# Fitting a nanobody to a fungal A/B barrel protein

A surface that mixes exposed leucines with charged side chains asks two things of a binder: it must cover the hydrocarbon, and it must leave the charges with water or a partner. Such is the largely helical site considered here, on a stress-response A/B barrel domain-containing protein from Polyporales.

Target sequence: MSVLHVALAKIDQSALRQTKEEAFEEIRKIIATIPVAKRDVRVGSPLNASTTRGYDIALTMIFDDYDTFRAYLAHPKHLELLKRFGPALREMISYQIDGPGTKAKL

Starting nanobody: EVKLVESGGGLVQPGGSLRLSCAASGFTGPPDIMGWYRQTPGKQRDLVADIYRDGRTDYGDSVKGRFTISRDNTKNTVYLQMNSLKPEDTAVYYCAALDISNNLGFYWGQGTQVTVSS

Backbone model:
Amino acid sequence: MSVLHVALAKIDQSALRQTKEEAFEEIRKIIATIPVAKRDVRVGSPLNASTTRGYDIALTMIFDDYDTFRAYLAHPKHLELLKRFGPALREMISYQIDGPGTKAKL
Amino acid sequence: EVKLVESGGGLVQPGGSLRLSCAASGFTGPPDIMGWYRQTPGKQRDLVADIYRDGRTDYGDSVKGRFTISRDNTKNTVYLQMNSLKPEDTAVYYCAALDISNNLGFYWGQGTQVTVSS
Repeated sequence: MSVLHVALAKIDQSALRQTKEEAFEEIRKIIATIPVAKRDVRVGSPLNASTTRGYDIALTMIFDDYDTFRAYLAHPKHLELLKRFGPALREMISYQIDGPGTKAKL
Repeated sequence: EVKLVESGGGLVQPGGSLRLSCAASGFTGPPDIMGWYRQTPGKQRDLVADIYRDGRTDYGDSVKGRFTISRDNTKNTVYLQMNSLKPEDTAVYYCAALDISNNLGFYWGQGTQVTVSS
């Protein structure tokens, strides 16, 4: 069963040493270096902020199974990612749901 | 609830010393990284020092050789020994903790003022 990982954060823009777009690109690059199988990595801002309760960054990605997700979570490069951007994060929520499987039959 | 409480700030002469402490509660085990950041008005929070659960340390360039970070994992407490203090070290010092094991997140204390008189 694939796993969709979802992380949302409230960002302090004044604590970034770069634009949000530059930060998103750096986040994508760092994640790509983590030697754990993942796909569909997305990071971005909300299209509509009215319901987000101040969470202004979303990160999603898909893993083949939960054990692969846990390997990603525990990887030293993932820790370094959070350390690098952590000073700009005021709050974070994450959870995992079932990811894309076989297409449903009609 | 995760809480970080700093103590040990104050006023000190140039060349003097202070020891900061930060007690962490609400974690189910020792955080992966604990550390100290500092901020002057109008500037970003800059890393002063951090320490990993296994004892590995990192220091900001301006404090290397003068400051020493340590931690007590049985008390979930981090310490910053600040020696040879300079007026440039005047700032609000924030405790920080990063945990990916049980409480995924980056957490801040309320800050403690350190003032080095000129």

Every structure, and every gain, loss or lack of change, is computed rather than measured. Numbering runs sequentially along each chain and follows no antibody scheme. Each step mutates the parent sequence, the best design so far, and only improvements are carried forward.

At the start, the nanobody's CDR1 and CDR2 loops meet the target around Leu79 and Lys83, while CDR3 spreads from target Leu73 to Met92. The framework reaches target Pro87 and the stretch from Ser14 to Arg17.

## Step 1: Tyr52→Lys and Phe106→Thr

With Tyr52→Lys in CDR2 and Phe106→Thr in CDR3, predicted affinity falls sharply. In the parent sequence, Tyr52 lies against target Leu79 and hydrogen-bonds to Glu80 and Lys83, while Phe106 covers target Gly86 and Pro87. The mutant cannot be placed reliably, so the loss of these aromatic surfaces is only a plausible cause.

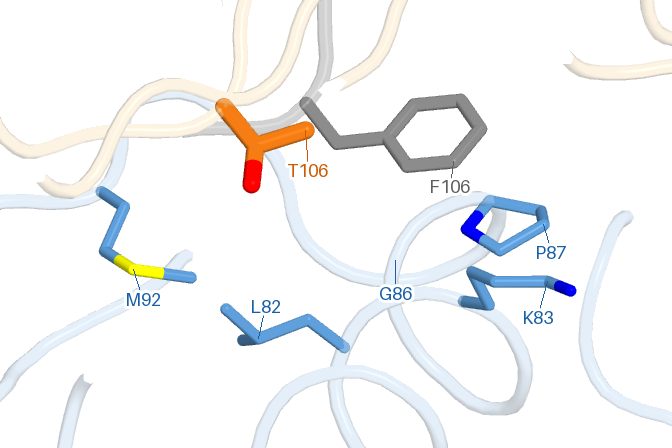
Phe106→Thr near target Gly86 and Pro87, with the old side chain gray, the new one orange and target residues blue. Each close-up shows one of several predicted models, with close polar atoms joined by dashes; the discussion ignores those that don't recur across predictions.

## Step 2: Asp32→Gln

Asp32→Gln in CDR1 is predicted to be helpful and joins the parent sequence. Aspartate only grazes target Leu79, whereas glutamine rests against it. A longer, uncharged side chain probably makes a better neighbour for leucine than a carboxylate, which is costly to strip of water.

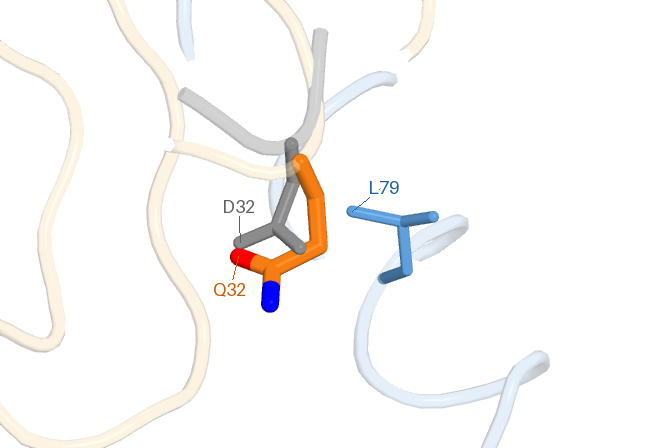
Asp32→Gln beside target Leu79.

## Step 3: Asp50→Glu and Leu104→Asn

Together, Asp50→Glu in CDR2 and Leu104→Asn in CDR3 are predicted to destabilize the complex. Glu50 keeps the salt bridge to target Lys83, but binder Asp58 loses its own. Asn104 retains leucine's contact with target Leu73 and gives up Met92. Either the disturbed charge pairing or a polar amide on a greasy patch could be responsible.

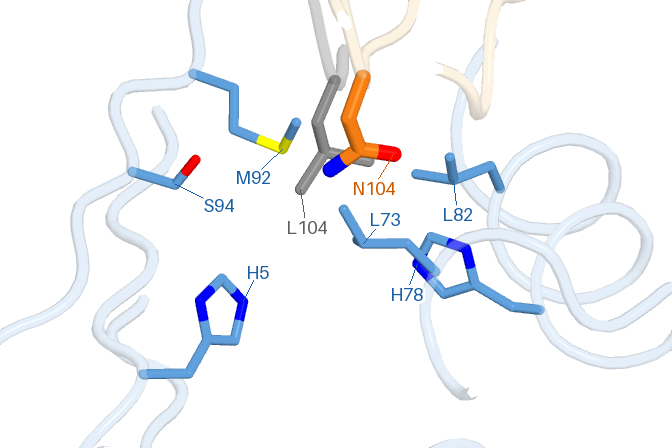
Leu104→Asn among target Leu73, Leu82 and Met92.

## Step 4: Phe106→Tyr

Phe106→Tyr alone makes the nanobody far less likely to bind, by the model. The ring stays on target Gly86 but leaves Pro87. Binder Leu98 also parts from target Lys83, and binder Ile100 from target His78. Since tyrosine adds only a hydroxyl, this spot seems to have little tolerance for extra length or polarity.

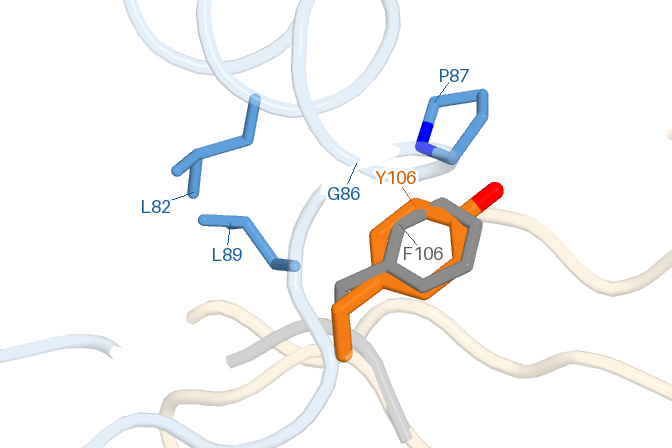
Phe106→Tyr with target Gly86, Pro87 and Leu89.

## Step 5: Leu104→Lys and Phe106→Ala

The CDR3 pair Leu104→Lys and Phe106→Ala is predicted to be very harmful. Lys104 abandons target Leu73 and Met92 for a faint approach to Arg90 and Glu91, and Ala106 hardly reaches target Gly86 and Pro87. The nanobody shifts and loses packing elsewhere, as might be expected if the original hydrophobic side chains help to seat it.

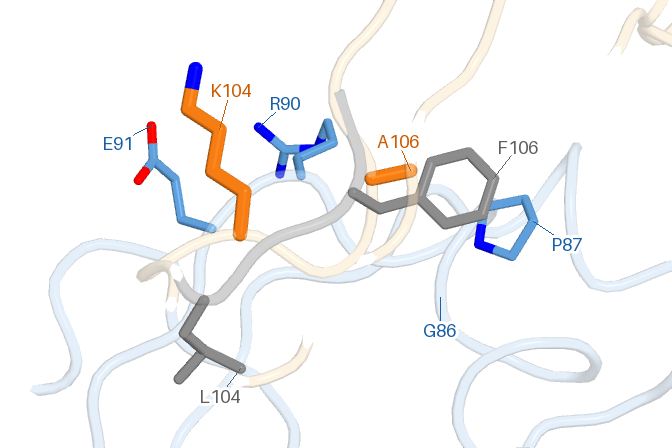
Leu104→Lys and Phe106→Ala near target Gly86, Pro87, Arg90 and Glu91, with the old binder laid onto the new pose.

## Step 6: Gln32→Phe and Ile33→Met

Predicted affinity drops steeply when CDR1 takes Gln32→Phe and Ile33→Met. Phe32 still meets target Leu79, but Met33 loses isoleucine's hold on target Leu79 and Lys83. CDR3 gains hydrogen bonds to target Tyr66 and Ser94, while the framework loses those to Ser14 and Arg17, and binder Tyr37 leaves target Pro87. The trade appears to be a poor one.

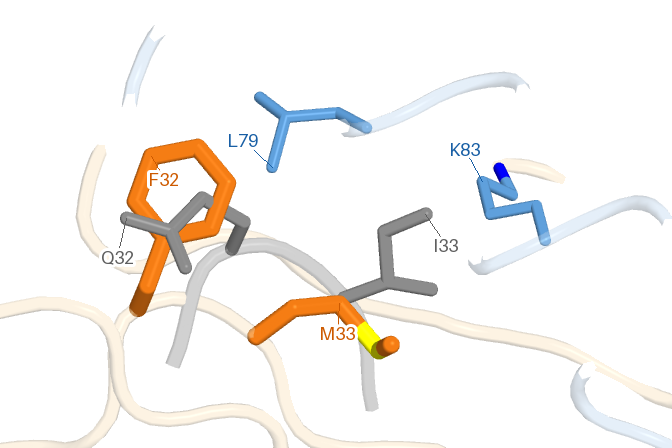
Gln32→Phe and Ile33→Met beside target Leu79 and Lys83.

## Step 7: Ile100→Val and Asn102→Ile

Ile100→Val with Asn102→Ile, both in CDR3, is predicted to be harmless but no better, so the parent sequence stands. Valine keeps target His78 and Leu79 while dropping Ala74, and position 102 has no lasting contact with either side chain. The contact with Ala74 may be dispensable.

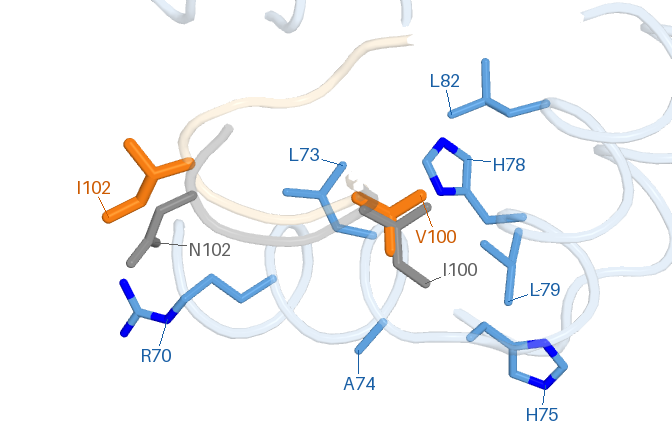
Ile100→Val and Asn102→Ile with target Ala74, His78 and Leu79.

## Step 8: Tyr52→Trp and Leu104→Pro

Combining Tyr52→Trp with Leu104→Pro is predicted to stabilize the complex, and both are kept. Trp52 gives up tyrosine's hydrogen bond to target Lys83 but spreads over Pro76, Leu79 and Glu80. Pro104 stays on target Leu73 and exchanges Met92 for Leu82. Binder Arg56 gains a salt bridge to target Glu80, though it also nears the like-charged Lys83, and some other packing on target His78 and Leu79 is lost. The broader ring, a stiffer CDR3 or both may explain the gain.

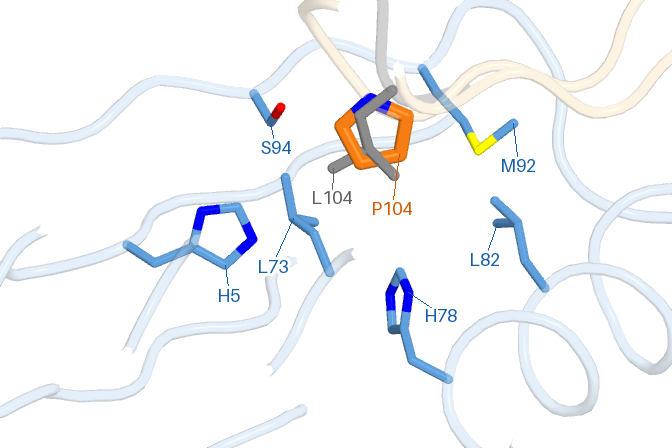
Leu104→Pro among target His5, Leu73, His78, Leu82 and Met92.

## Step 9: Gln32→Asn and Leu98→Phe

Gln32→Asn in CDR1 and Leu98→Phe in CDR3 bring a large fall in predicted affinity. The shorter Asn32 only brushes target Leu79, much as aspartate does. Phe98 keeps leucine's partners, target Leu82 and Lys83, but binder Asn103 loses its hydrogen bonds to target Ser94. Lost reach at 32 and loop displacement by the bulkier ring are both possible causes.

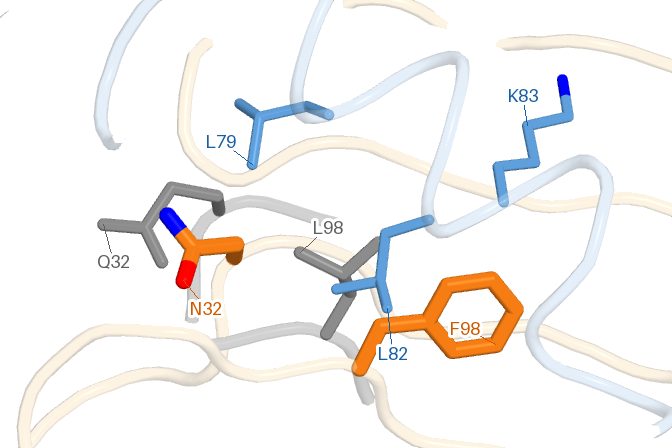
Leu98→Phe and Gln32→Asn with target Leu79, Leu82 and Lys83.

## Step 10: Asp50→Gln and Phe106→Lys

By the model, a nanobody carrying Asp50→Gln and Phe106→Lys is much less likely to bind. Position 50 loses its salt bridge to target Lys83, and Lys106 moves from target Gly86 and Pro87 to the stretch from Leu89 to Met92. Its new hydrogen bonds belong to a different binding arrangement and apparently do not repay the losses.

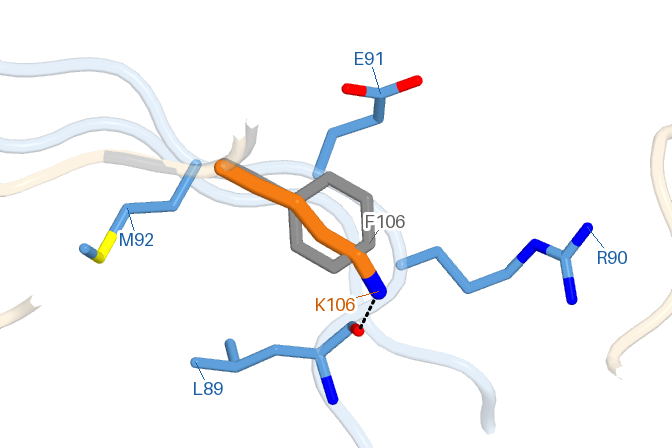
Phe106→Lys along target Leu89 to Met92, with the old binder laid onto the new pose.

## Step 11: Ile100→Arg

On its own, Ile100→Arg is predicted to destabilize the complex severely. Isoleucine touches target Leu73, Ala74 and Leu79, while arginine keeps only Ala74, and binder Asn103 no longer hydrogen-bonds to target Ser94. A long, charged side chain probably suits this nonpolar patch badly.

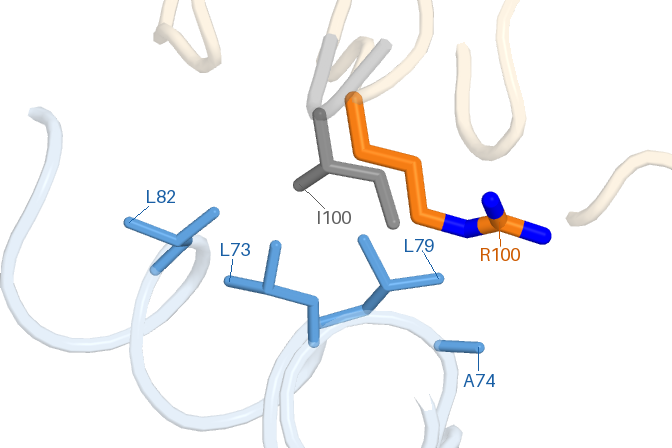
Ile100→Arg near target Leu73, Ala74 and Leu79.

## Step 12: Ile100→Met

Ile100→Met lowers predicted affinity, though less than arginine does. Methionine retains target Leu73 and Leu79 and swaps Ala74 for Leu82. However, binder Leu98 leaves target Lys83, and binder Asn103 again loses target Ser94. Being hydrophobic seems insufficient here, and a compact, branched shape may better preserve the loop's fit.

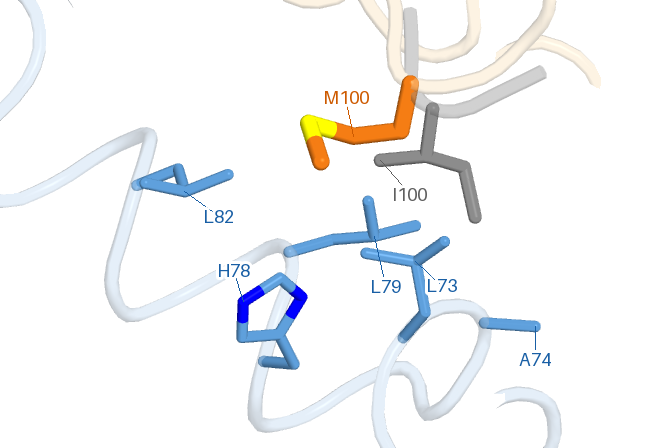
Ile100→Met among target Leu73, Leu79 and Leu82.

## Step 13: Met34→Leu and Ile100→Val

Predicted affinity rises with Met34→Leu in CDR1 and Ile100→Val in CDR3, and both enter the parent sequence. The contacts do not explain why. Position 34 has no steady partner on the target before or after, and Val100 keeps target Leu73 and Leu79 but loses Ala74. Leu34 might improve the nanobody's internal packing, but neither mutation is tested alone.

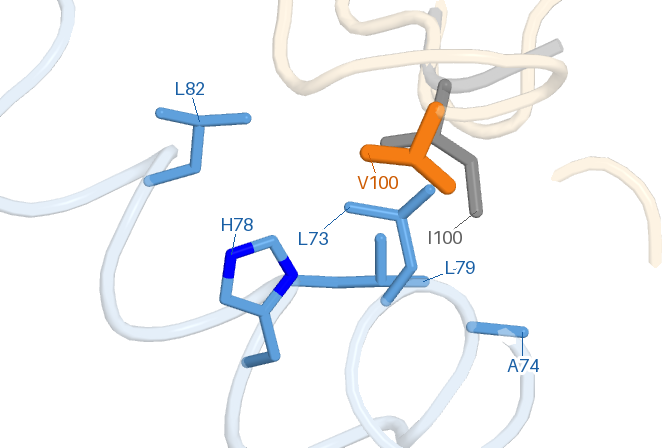
Ile100→Val beside target Leu73, Ala74 and Leu79.

## Step 14: Asp50→Gly and Arg56→Met

In CDR2, Asp50→Gly with Arg56→Met is predicted to do great harm. The pair removes the salt bridges from binder Asp50 to target Lys83 and from binder Arg56 to target Glu80. No dependable structure emerges for the mutant, but any relief of repulsion between Arg56 and Lys83 seems outweighed.

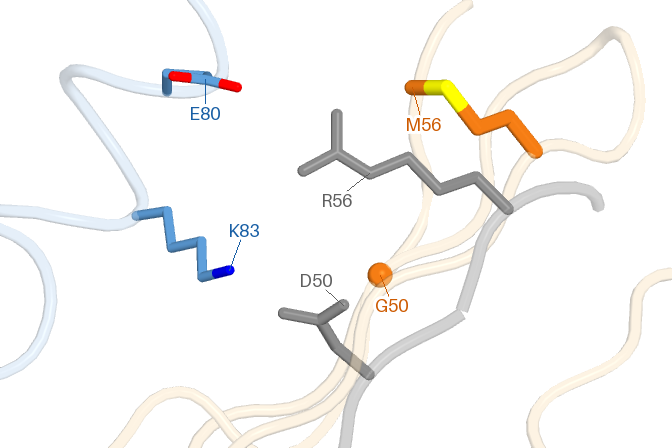
Arg56→Met and Asp50→Gly with target Glu80 and Lys83.

## Step 15: Asp58→Met and Leu98→Val

Asp58→Met in CDR2 and Leu98→Val in CDR3 leave the design less likely to bind, by the model. Met58 cannot form aspartate's salt bridge and merely skims target Lys83. Val98 holds target Leu82 but also falls short of Lys83. Binder Phe106 now touches that lysine, apparently without making up the difference.

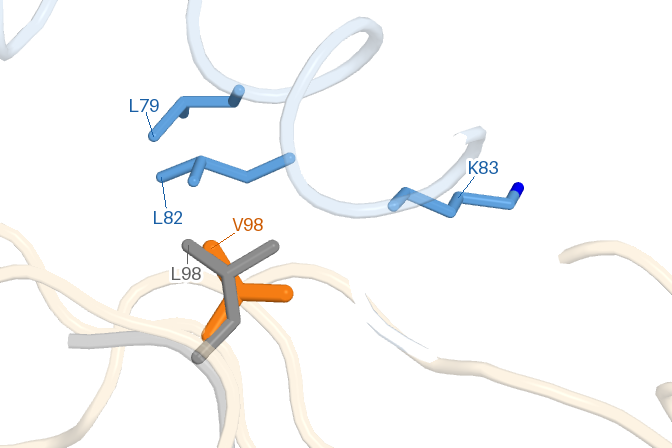
Leu98→Val near target Leu79, Leu82 and Lys83.

## Step 16: Val100→Arg and Pro104→Leu

Introducing Val100→Arg and Pro104→Leu is predicted to destabilize the complex greatly. Arg100 adds target His78 and Leu82 to valine's contacts, but Leu104 loses proline's place among target His5, Leu73, His78 and Leu82. Binder Asn103 also lets go of target Ser94 and Gln96. Since leucine does reach the target in earlier designs, arginine may be crowding it out.

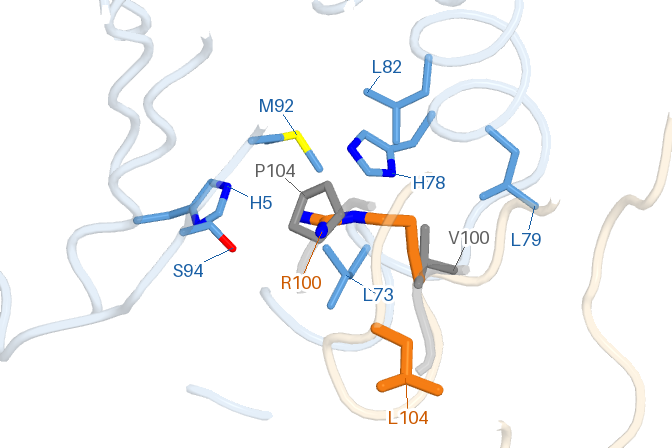
Val100→Arg and Pro104→Leu with target His5, Leu73, His78 and Leu82.

## Step 17: Ile33→Leu and Leu98→Val

After Ile33→Leu and Leu98→Val, predicted affinity is far lower. Position 33 goes from a glancing touch on target Leu79 to resting on Lys83, which Val98 again fails to reach. Binder Trp52 loses target Pro76, and binder Arg56 loses its salt bridge to target Glu80. Small changes of shape may thus unsettle a neighbouring loop.

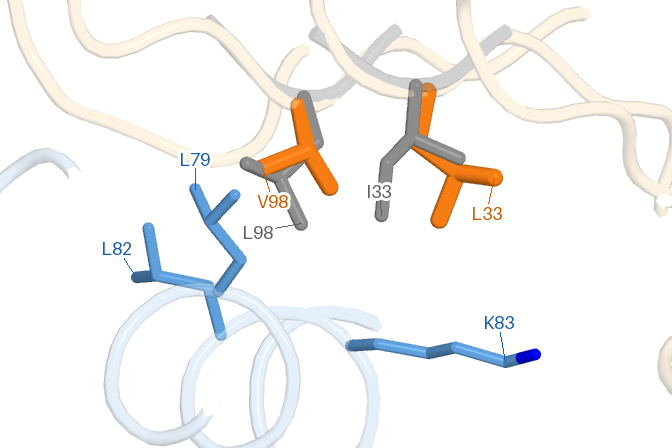
Leu98→Val and Ile33→Leu beside target Leu79, Leu82 and Lys83.

## Step 18: Gly105→Lys and Phe106→Val

The adjacent CDR3 mutations Gly105→Lys and Phe106→Val are predicted to be highly harmful. Lys105, like glycine, scarcely meets target Leu82 and Met92, while Val106 keeps target Gly86 but loses Pro87. Binder Asn103 and Pro104 shed contacts too. The missing ring is a likely cause, though glycine's backbone freedom may also matter.

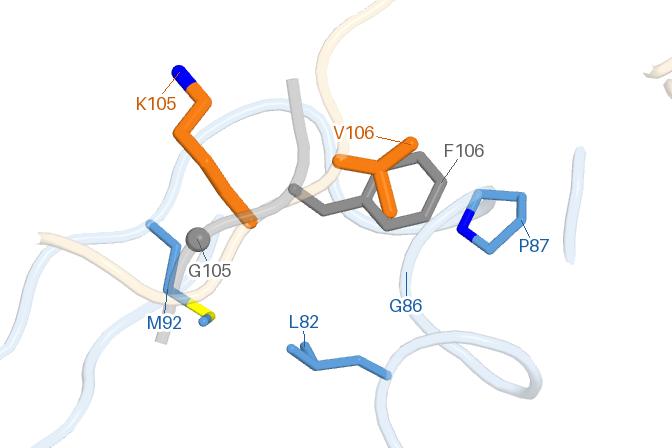
Phe106→Val and Gly105→Lys with target Leu82, Gly86, Pro87 and Met92.

## The resulting design and what the target wants

The best design comes from step 13 and carries Asp32→Gln, Met34→Leu, Tyr52→Trp, Ile100→Val and Leu104→Pro. Its predicted affinity is far above that of the start, and its interface is modelled with confidence.

Final nanobody: EVKLVESGGGLVQPGGSLRLSCAASGFTGPPQILGWYRQTPGKQRDLVADIWRDGRTDYGDSVKGRFTISRDNTKNTVYLQMNSLKPEDTAVYYCAALDVSNNPGFYWGQGTQVTVSS

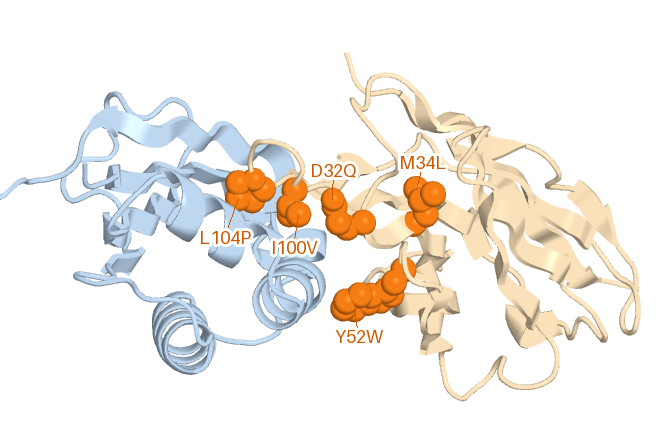
The whole final complex, with the target pale blue, the binder pale orange and side chains that differ from the start as orange spheres.

The predictions favor phenylalanine at binder position 106, over target Gly86 and Pro87, with binder Tyr37 and Trp108 also against that proline. Every design that replaces Phe106 fares far worse, although only tyrosine is tested alone. Along target Leu73, Leu79 and Leu82, they favor nonpolar side chains of modest size: leucine at binder position 98, valine or isoleucine at 100, and proline at 104, whose gain is shared with tryptophan at 52. Glutamine at 32 supplies the reach to touch target Leu79.

Around this core, the favored design pairs the target's charges. Binder Asp50 and Asp58 meet target Lys83, binder Arg56 meets target Glu80, and binder Asp46 meets target Arg17. Hydrogen bonds run from binder Gln44 to target Ser14 and Arg17, and from binder Asn103 to target Ser94 and Gln96, though positions 44, 46 and 103 are never mutated.

The predictions argue against removing the CDR2 charges, putting long or charged side chains at 100, and resizing Leu98 or altering Phe106. The evidence on the charges and on Leu98 comes only from paired mutations, so the firmest preferences are a compact hydrophobic residue at 100 and a plain phenyl ring at 106.